# Nanobody variants against a cyanobacterial DUF2288 protein

The target was a DUF2288 domain-containing protein from Cyanophyceae.

Target sequence: MSNVRADLAEMVDVALWEWLSPHAARARVILVGANLDLVDVGVALTEDNTQLVQSWIEDGWLRHPTAEELTAWNANKEKEFTSLVVPPFVLVKIDPSSV

Starting nanobody sequence: QVQLVESGGGLVQAGGSLRLSCAASGSIDPINTSGWYRQAPGKQRELVAAINYWGLITYGDFVKGRFTISRGNAKNTVYLQMNSLSVEDTAVYYCAADILRSTGTVELYWGQGTQVTVSS

Backbone model:
Amino acid sequence: MSNVRADLAEMVDVALWEWLSPHAARARVILVGANLDLVDVGVALTEDNTQLVQSWIEDGWLRHPTAEELTAWNANKEKEFTSLVVPPFVLVKIDPSSV
Amino acid sequence: QVQLVESGGGLVQAGGSLRLSCAASGSIDPINTSGWYRQAPGKQRELVAAINYWGLITYGDFVKGRFTISRGNAKNTVYLQMNSLSVEDTAVYYCAADILRSTGTVELYWGQGTQVTVSS
């Protein structure tokens, strides 16, 4: 018996922007807001919890990078992000400690 | 199996408008992300606009409010309304779609491309 949340939590990793940038170019990177747990979002996507995910989008807690963010991060490809792959998406949290 | 059929390209004067359409057929699985990319001669293919399964939309930075992506009611057709076109928008425009198969594989499909030419 697998525990989806526990399985996803073990897959959380640190990714450099260099790795993430091709995924961002294909609209696969979703930024997760500071007040959301990356793994909780991963669970909601995996379980197709459409109502919850749409409410997070409406509240602005899930979004794509802005043009300004992409410009800044492409200029510093060593910037670190906490990430979680939930195919075809990559969930990315901006970790304040990695600034 | 999955086919993406594009339409709406052509020649247009600067300042004009075009509407691109892309119809997807042949898939049992839902489309996770669909959208438009473009490639001008000598340049890399770049994202124009995408809309994902959850309804989240993104645009390339060069769009600057001029283009609008939308999705048909059945969610198997995606449109790109292009307004205020300039010579710099001349490119081949490709429809693309990501499908997550039940096997866990993400399959990326491309249309054949449609030429958009903007004359000054």

All structures and outcomes described here were predicted computationally, not measured by experiment.

## Around the target's P87, P88 and F89

The first variant combined N52L in CDR2 with V106T in CDR3, and was strongly disfavored relative to the template, meaning the best design so far (here, the starting nanobody). In the template, N52 lay against the target's F89 and V106 against its P88. The substitutions made one site greasier and the other more polar, but the variant could not be placed reliably on the target, so the responsibility could not be divided.

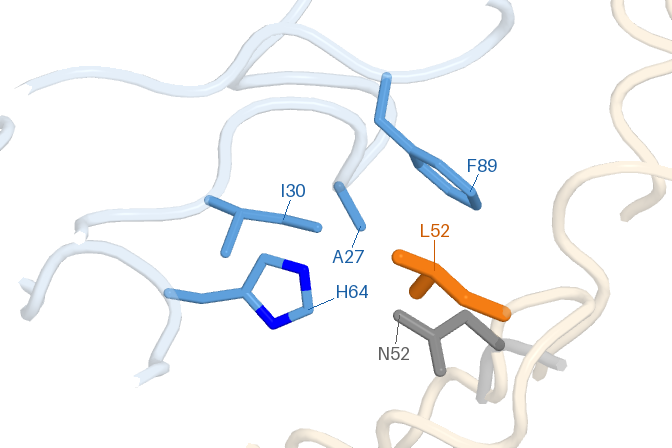
N52L near target A27, I30, H64 and F89, with the old side chain in gray, the new one in orange and target residues in blue. These views use one predicted model apiece and draw its polar contacts as dashes; a bond that most other predictions lack is treated as absent in the text.

T33L, in CDR1, was expected to give a much weaker binder. The threonine had only grazed target F89, and no trustworthy complex emerged with leucine. So slight a contact did not explain so large a loss.

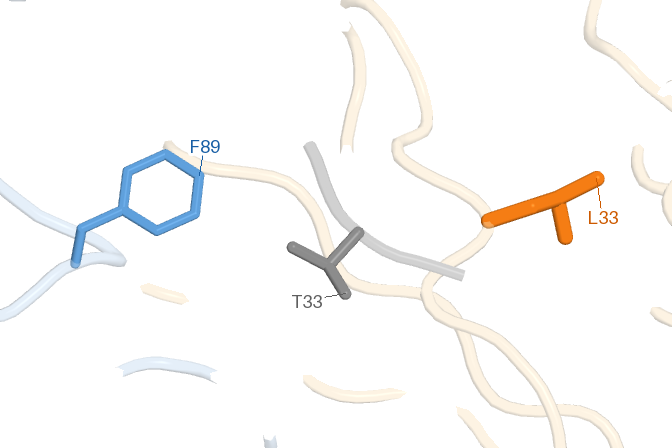
T33L, overlaid on the template's pose, beside target F89.

The calculation also strongly disfavored V106I. Valine had rested on target P88, whereas the variant had no dependable binding position. Isoleucine is just one carbon larger, which suggested little tolerance for extra bulk beside the rigid proline ring.

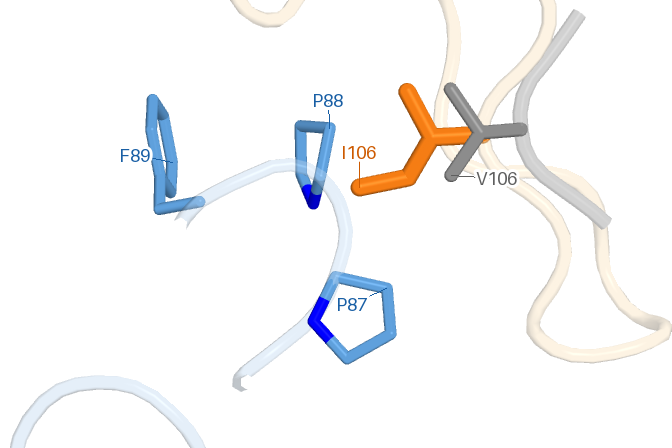
V106I, overlaid on the template's pose, with target P87, P88 and F89.

Pairing I57V in CDR2 with L100I in CDR3 produced a much weaker predicted binder. The nanobody's I57 had brushed target H64, and L100 had leaned on target P87. Both substitutions kept a hydrocarbon side chain, so shape may have mattered, but there was no reliable complex to inspect. The starting design remained the template.

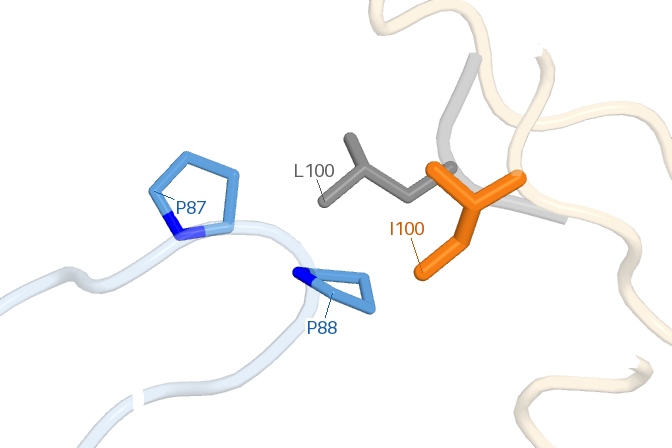
L100I next to target P87 and P88.

## The target's D48 and the neighboring hydrophobic surface

With Y53R in CDR2, the nanobody was expected to be a much stronger binder. Tyrosine had lain against target D48 and hydrogen-bonded to it. Arginine formed a salt bridge with this loop residue, and the binder's adjacent W54 gained a hydrogen bond to it as well. A positive, flexible side chain probably suited the carboxylate better than a neutral ring did. Y53R was carried forward in the new template.

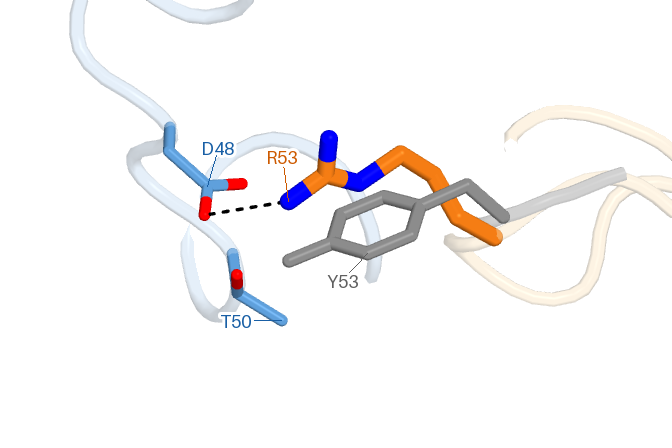
Y53R with target D48 and T50.

The next variant added I57K and V106Y, and was disfavored by the calculation. Lysine skimmed target H64 much as isoleucine had. Tyrosine kept the contact with target P88, extended to P87 and made a backbone hydrogen bond with R28. In the framework, the binder's Y37 hydrogen-bonded to the backbone of target A25, and D61 met target A67. These added contacts did not account for the decline, and neither substitution was kept.

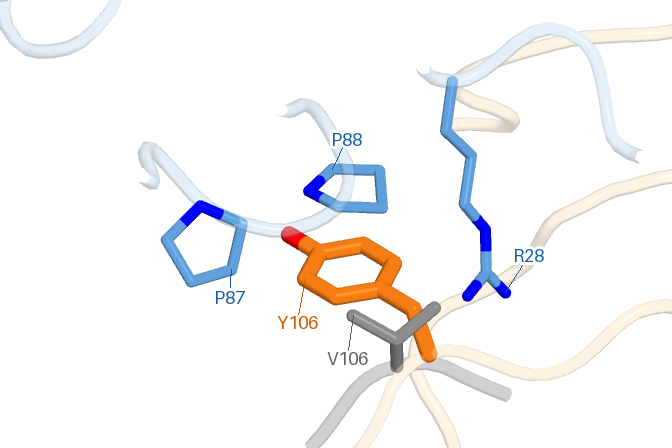
V106Y among target R28, P87 and P88.

N32D in CDR1, together with N52W, was expected to weaken binding greatly. The aspartate stayed against target P88, while the tryptophan reached beyond F89 to the target's helical residues L45 and I57. Its neighbors in the binder changed partners: W54 left target F89 while gaining contacts with D48 and T50, and L56 lost target I30. Binder Y37 also gained a hydrogen bond to the backbone of target R26. The large ring may have disturbed the existing hydrophobic fit, although the new charge at position 32 could also have contributed.

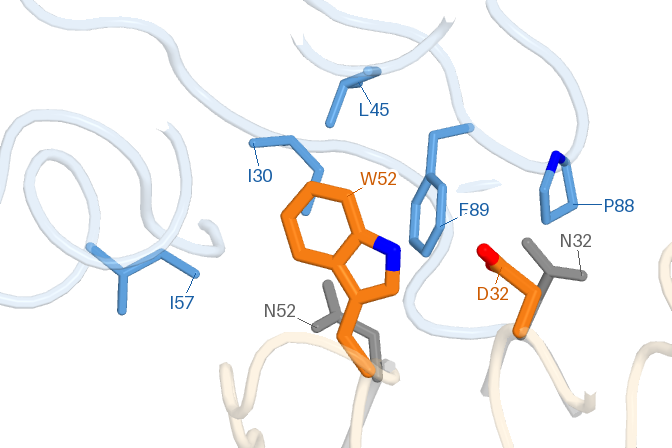
N52W and N32D with target I30, L45, I57, P88 and F89.

A variant with N52T and T58V, both in CDR2, came out as a weaker predicted binder. T52 still touched target F89, V58 still touched target H64, and binder D61 picked up target A67. Valine resembles threonine in shape but lacks its hydroxyl, which might matter beside a histidine, though the contacts showed no clear cause.

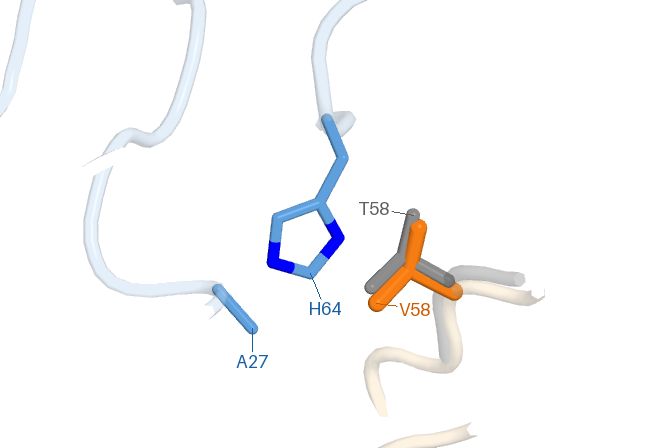
T58V beside target A27 and H64.

The combination of N32I and W54K was heavily disfavored. N32 had contacted target P88, while W54 had spread across target L45, T50, V53 and F89 and hydrogen-bonded to D48. The variant yielded no credible complex. A slender, charged lysine would plausibly cover that largely nonpolar patch poorly, but its effect was not separated from that of N32I. The template still carried only Y53R.

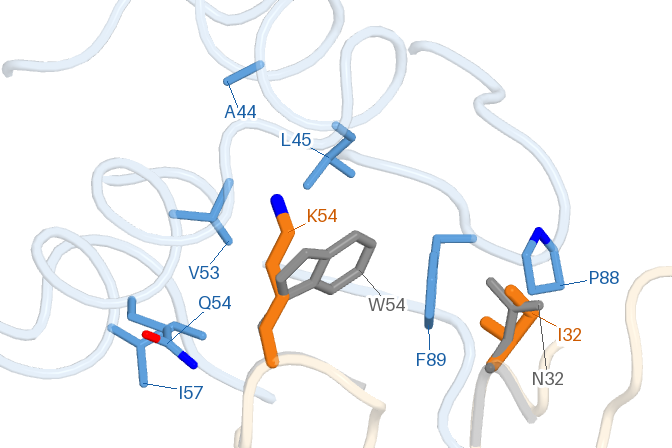
W54K and N32I, overlaid on the template's pose, with target A44, L45, V53, Q54, I57, P88 and F89.

## The target's R26 and R28, and the surface around H64

D98G and L108D, made together in CDR3, were favored by the calculation. In the template, D98 had formed a salt bridge with target R28, while L108 only skirted R26 and R28. Afterwards, G98 scarcely reached R28, but D108 formed salt bridges with both arginines. The binder also gained a hydrogen bond from Y37 to target R26, and contacts from T33 to target F89 and from D61 to target A67. In effect the negative charge had moved along the loop, probably to a better place for meeting the arginines. Both substitutions entered the template, with the credit belonging to the pair.

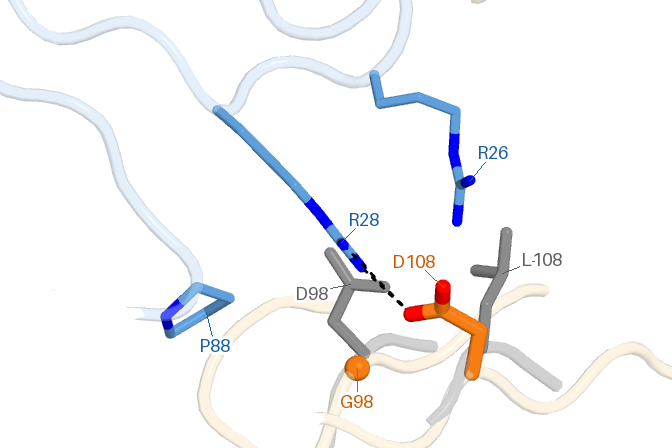
L108D and D98G with target R26, R28 and P88.

On this template, L56Y in CDR2 was expected to make a far weaker binder. Leucine had nestled among target I30, I57, R63 and H64, and the tyrosine variant could not be positioned with any certainty. The site probably fitted a compact aliphatic group better than a long, flat ring with a polar tip.

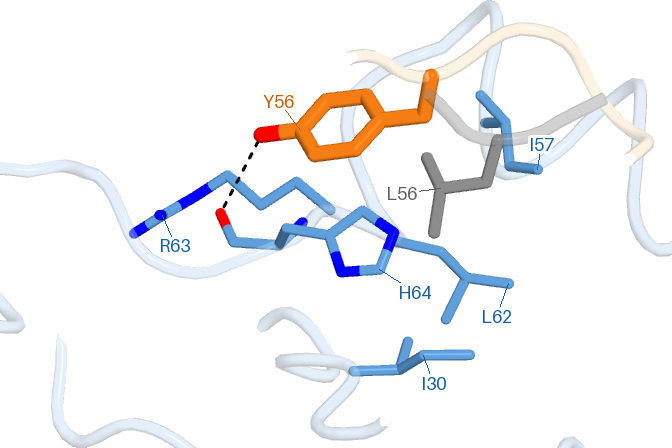
L56Y amid target I30, I57, L62, R63 and H64.

N52T combined with G98D, which restored the original aspartate, was disfavored by the calculation. T52 stayed against target F89, and D98 formed salt bridges with target R26 and R28, where glycine had offered almost nothing. Binder W110 also reached R26, but T33 lost target F89 and W54 lost its hydrogen bond to target D48. With D108 already serving the arginines, another acid may have added too little to offset those losses, though N52T could have shared the blame.

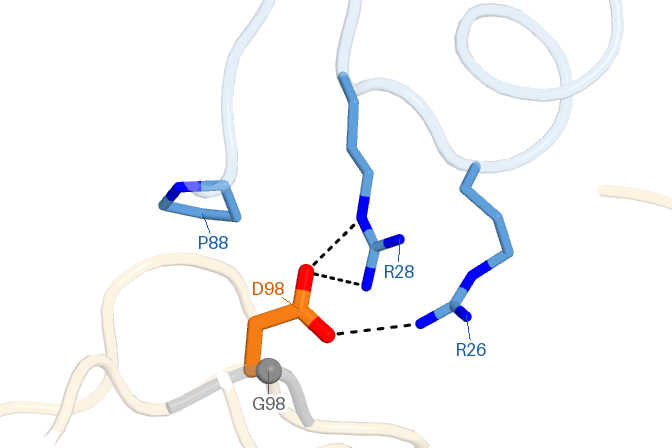
G98D with target R26, R28 and P88.

V106W led to a much weaker predicted binder. Valine in this template lay against both target P87 and P88; tryptophan kept P88 but exchanged P87 for R28. Elsewhere, binder Y37 lost its hold on target R26, hydrogen bond included, and L56 lost target R63. The bulky ring seemed to unsettle the wider interface, in keeping with the earlier variants that enlarged position 106.

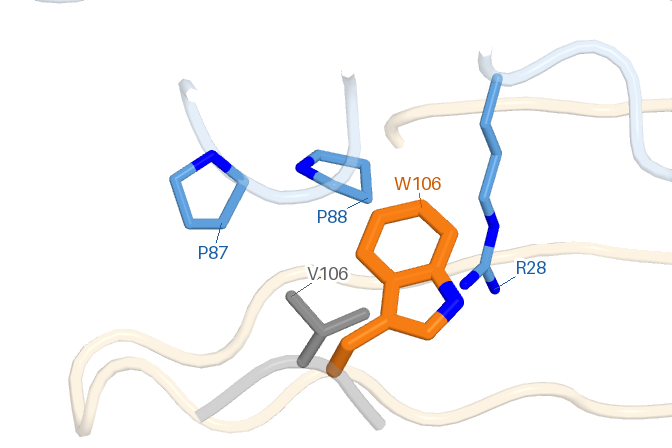
V106W with target R28, P87 and P88.

T58Q with D108V was strongly disfavored as well. T58 had sat against target H64, and D108 had paired with target R26 and R28. Valine cannot form salt bridges, which offered a likely reason, but without a convincing model of the complex a cost from the longer glutamine could not be excluded.

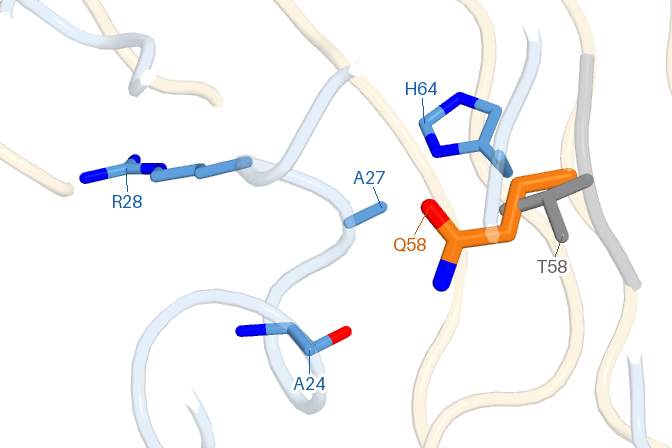
T58Q, overlaid on the template's pose, with target A24, A27, R28 and H64.

## The side chains facing the target's F89

When T33L and N52T were combined, the expected binding was about the same, and the template was retained. Both new side chains touched target F89, as the old ones had, while binder Y37 lost its hydrogen bond to target R26. T33L alone had been very costly in the starting design, so its effect apparently depended on the surrounding sequence, whether on T52 or on the substitutions already carried forward.

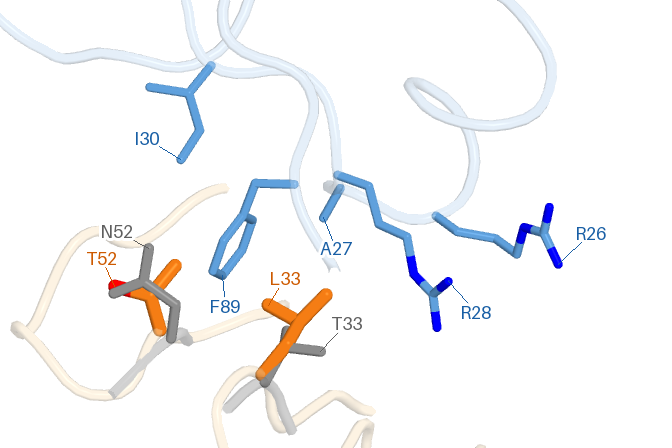
T33L and N52T with target R26, A27, R28, I30 and F89.

A variant bearing N52I and D108Q was expected to bind much more weakly. Isoleucine preserved the contact with target F89. Glutamine lay against target R26 and hydrogen-bonded to R28, but the salt bridges were gone, and binder Y37 no longer engaged R26. A neutral amide was probably a poor stand-in for the carboxylate, although N52I was not tested alone.

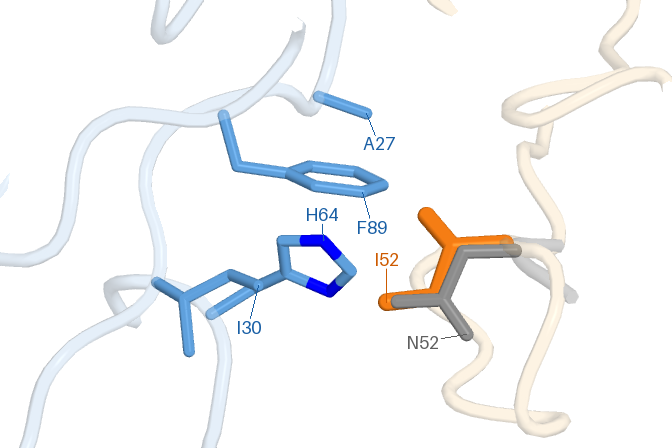
N52I near target A27, I30, H64 and F89.

## The interface as a whole

The best design overall carried Y53R, D98G and L108D. It was expected to be a much stronger binder than the starting nanobody, and its interface was modelled with confidence.

Final sequence: QVQLVESGGGLVQAGGSLRLSCAASGSIDPINTSGWYRQAPGKQRELVAAINRWGLITYGDFVKGRFTISRGNAKNTVYLQMNSLSVEDTAVYYCAAGILRSTGTVEDYWGQGTQVTVSS

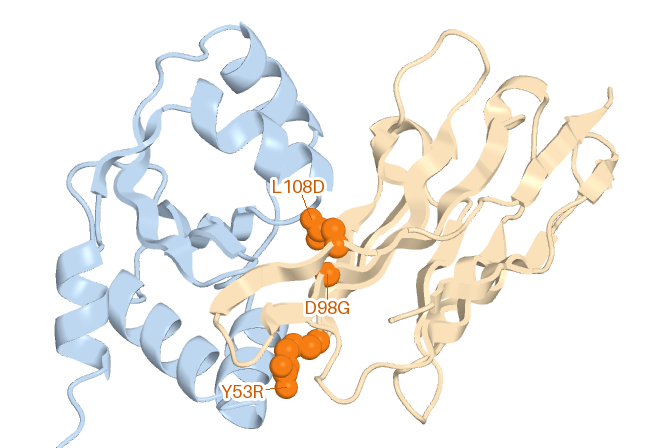
The final complex, with the target in pale blue, the binder in pale orange and the side chains that differ from the start as orange spheres.

The predictions favored a binder with well-placed charges around a closely fitted hydrophobic surface. Arginine at position 53 answered the target's D48, and aspartate at 108, accompanied by glycine at 98, answered its R26 and R28 with support from framework Y37. The nonpolar contacts called for a broad tryptophan at 54 over target L45, V53 and F89, a leucine at 56 against target I30 and I57, and leucine at 100 and a small valine at 106 on the target's prolines. Modest polar side chains at 32, 33, 52 and 58 completed the fit against target P88, F89 and H64.

The clearest things to avoid were a larger side chain at 106 and a tyrosine at 56. Paired substitutions argued, less directly, against lysine at 54, bulky hydrophobic residues at 52, a neutral residue at 108, and an acid at 98 once 108 carried one. Extra contacts alone were no assurance of stronger predicted binding, especially when they came at the expense of existing ones.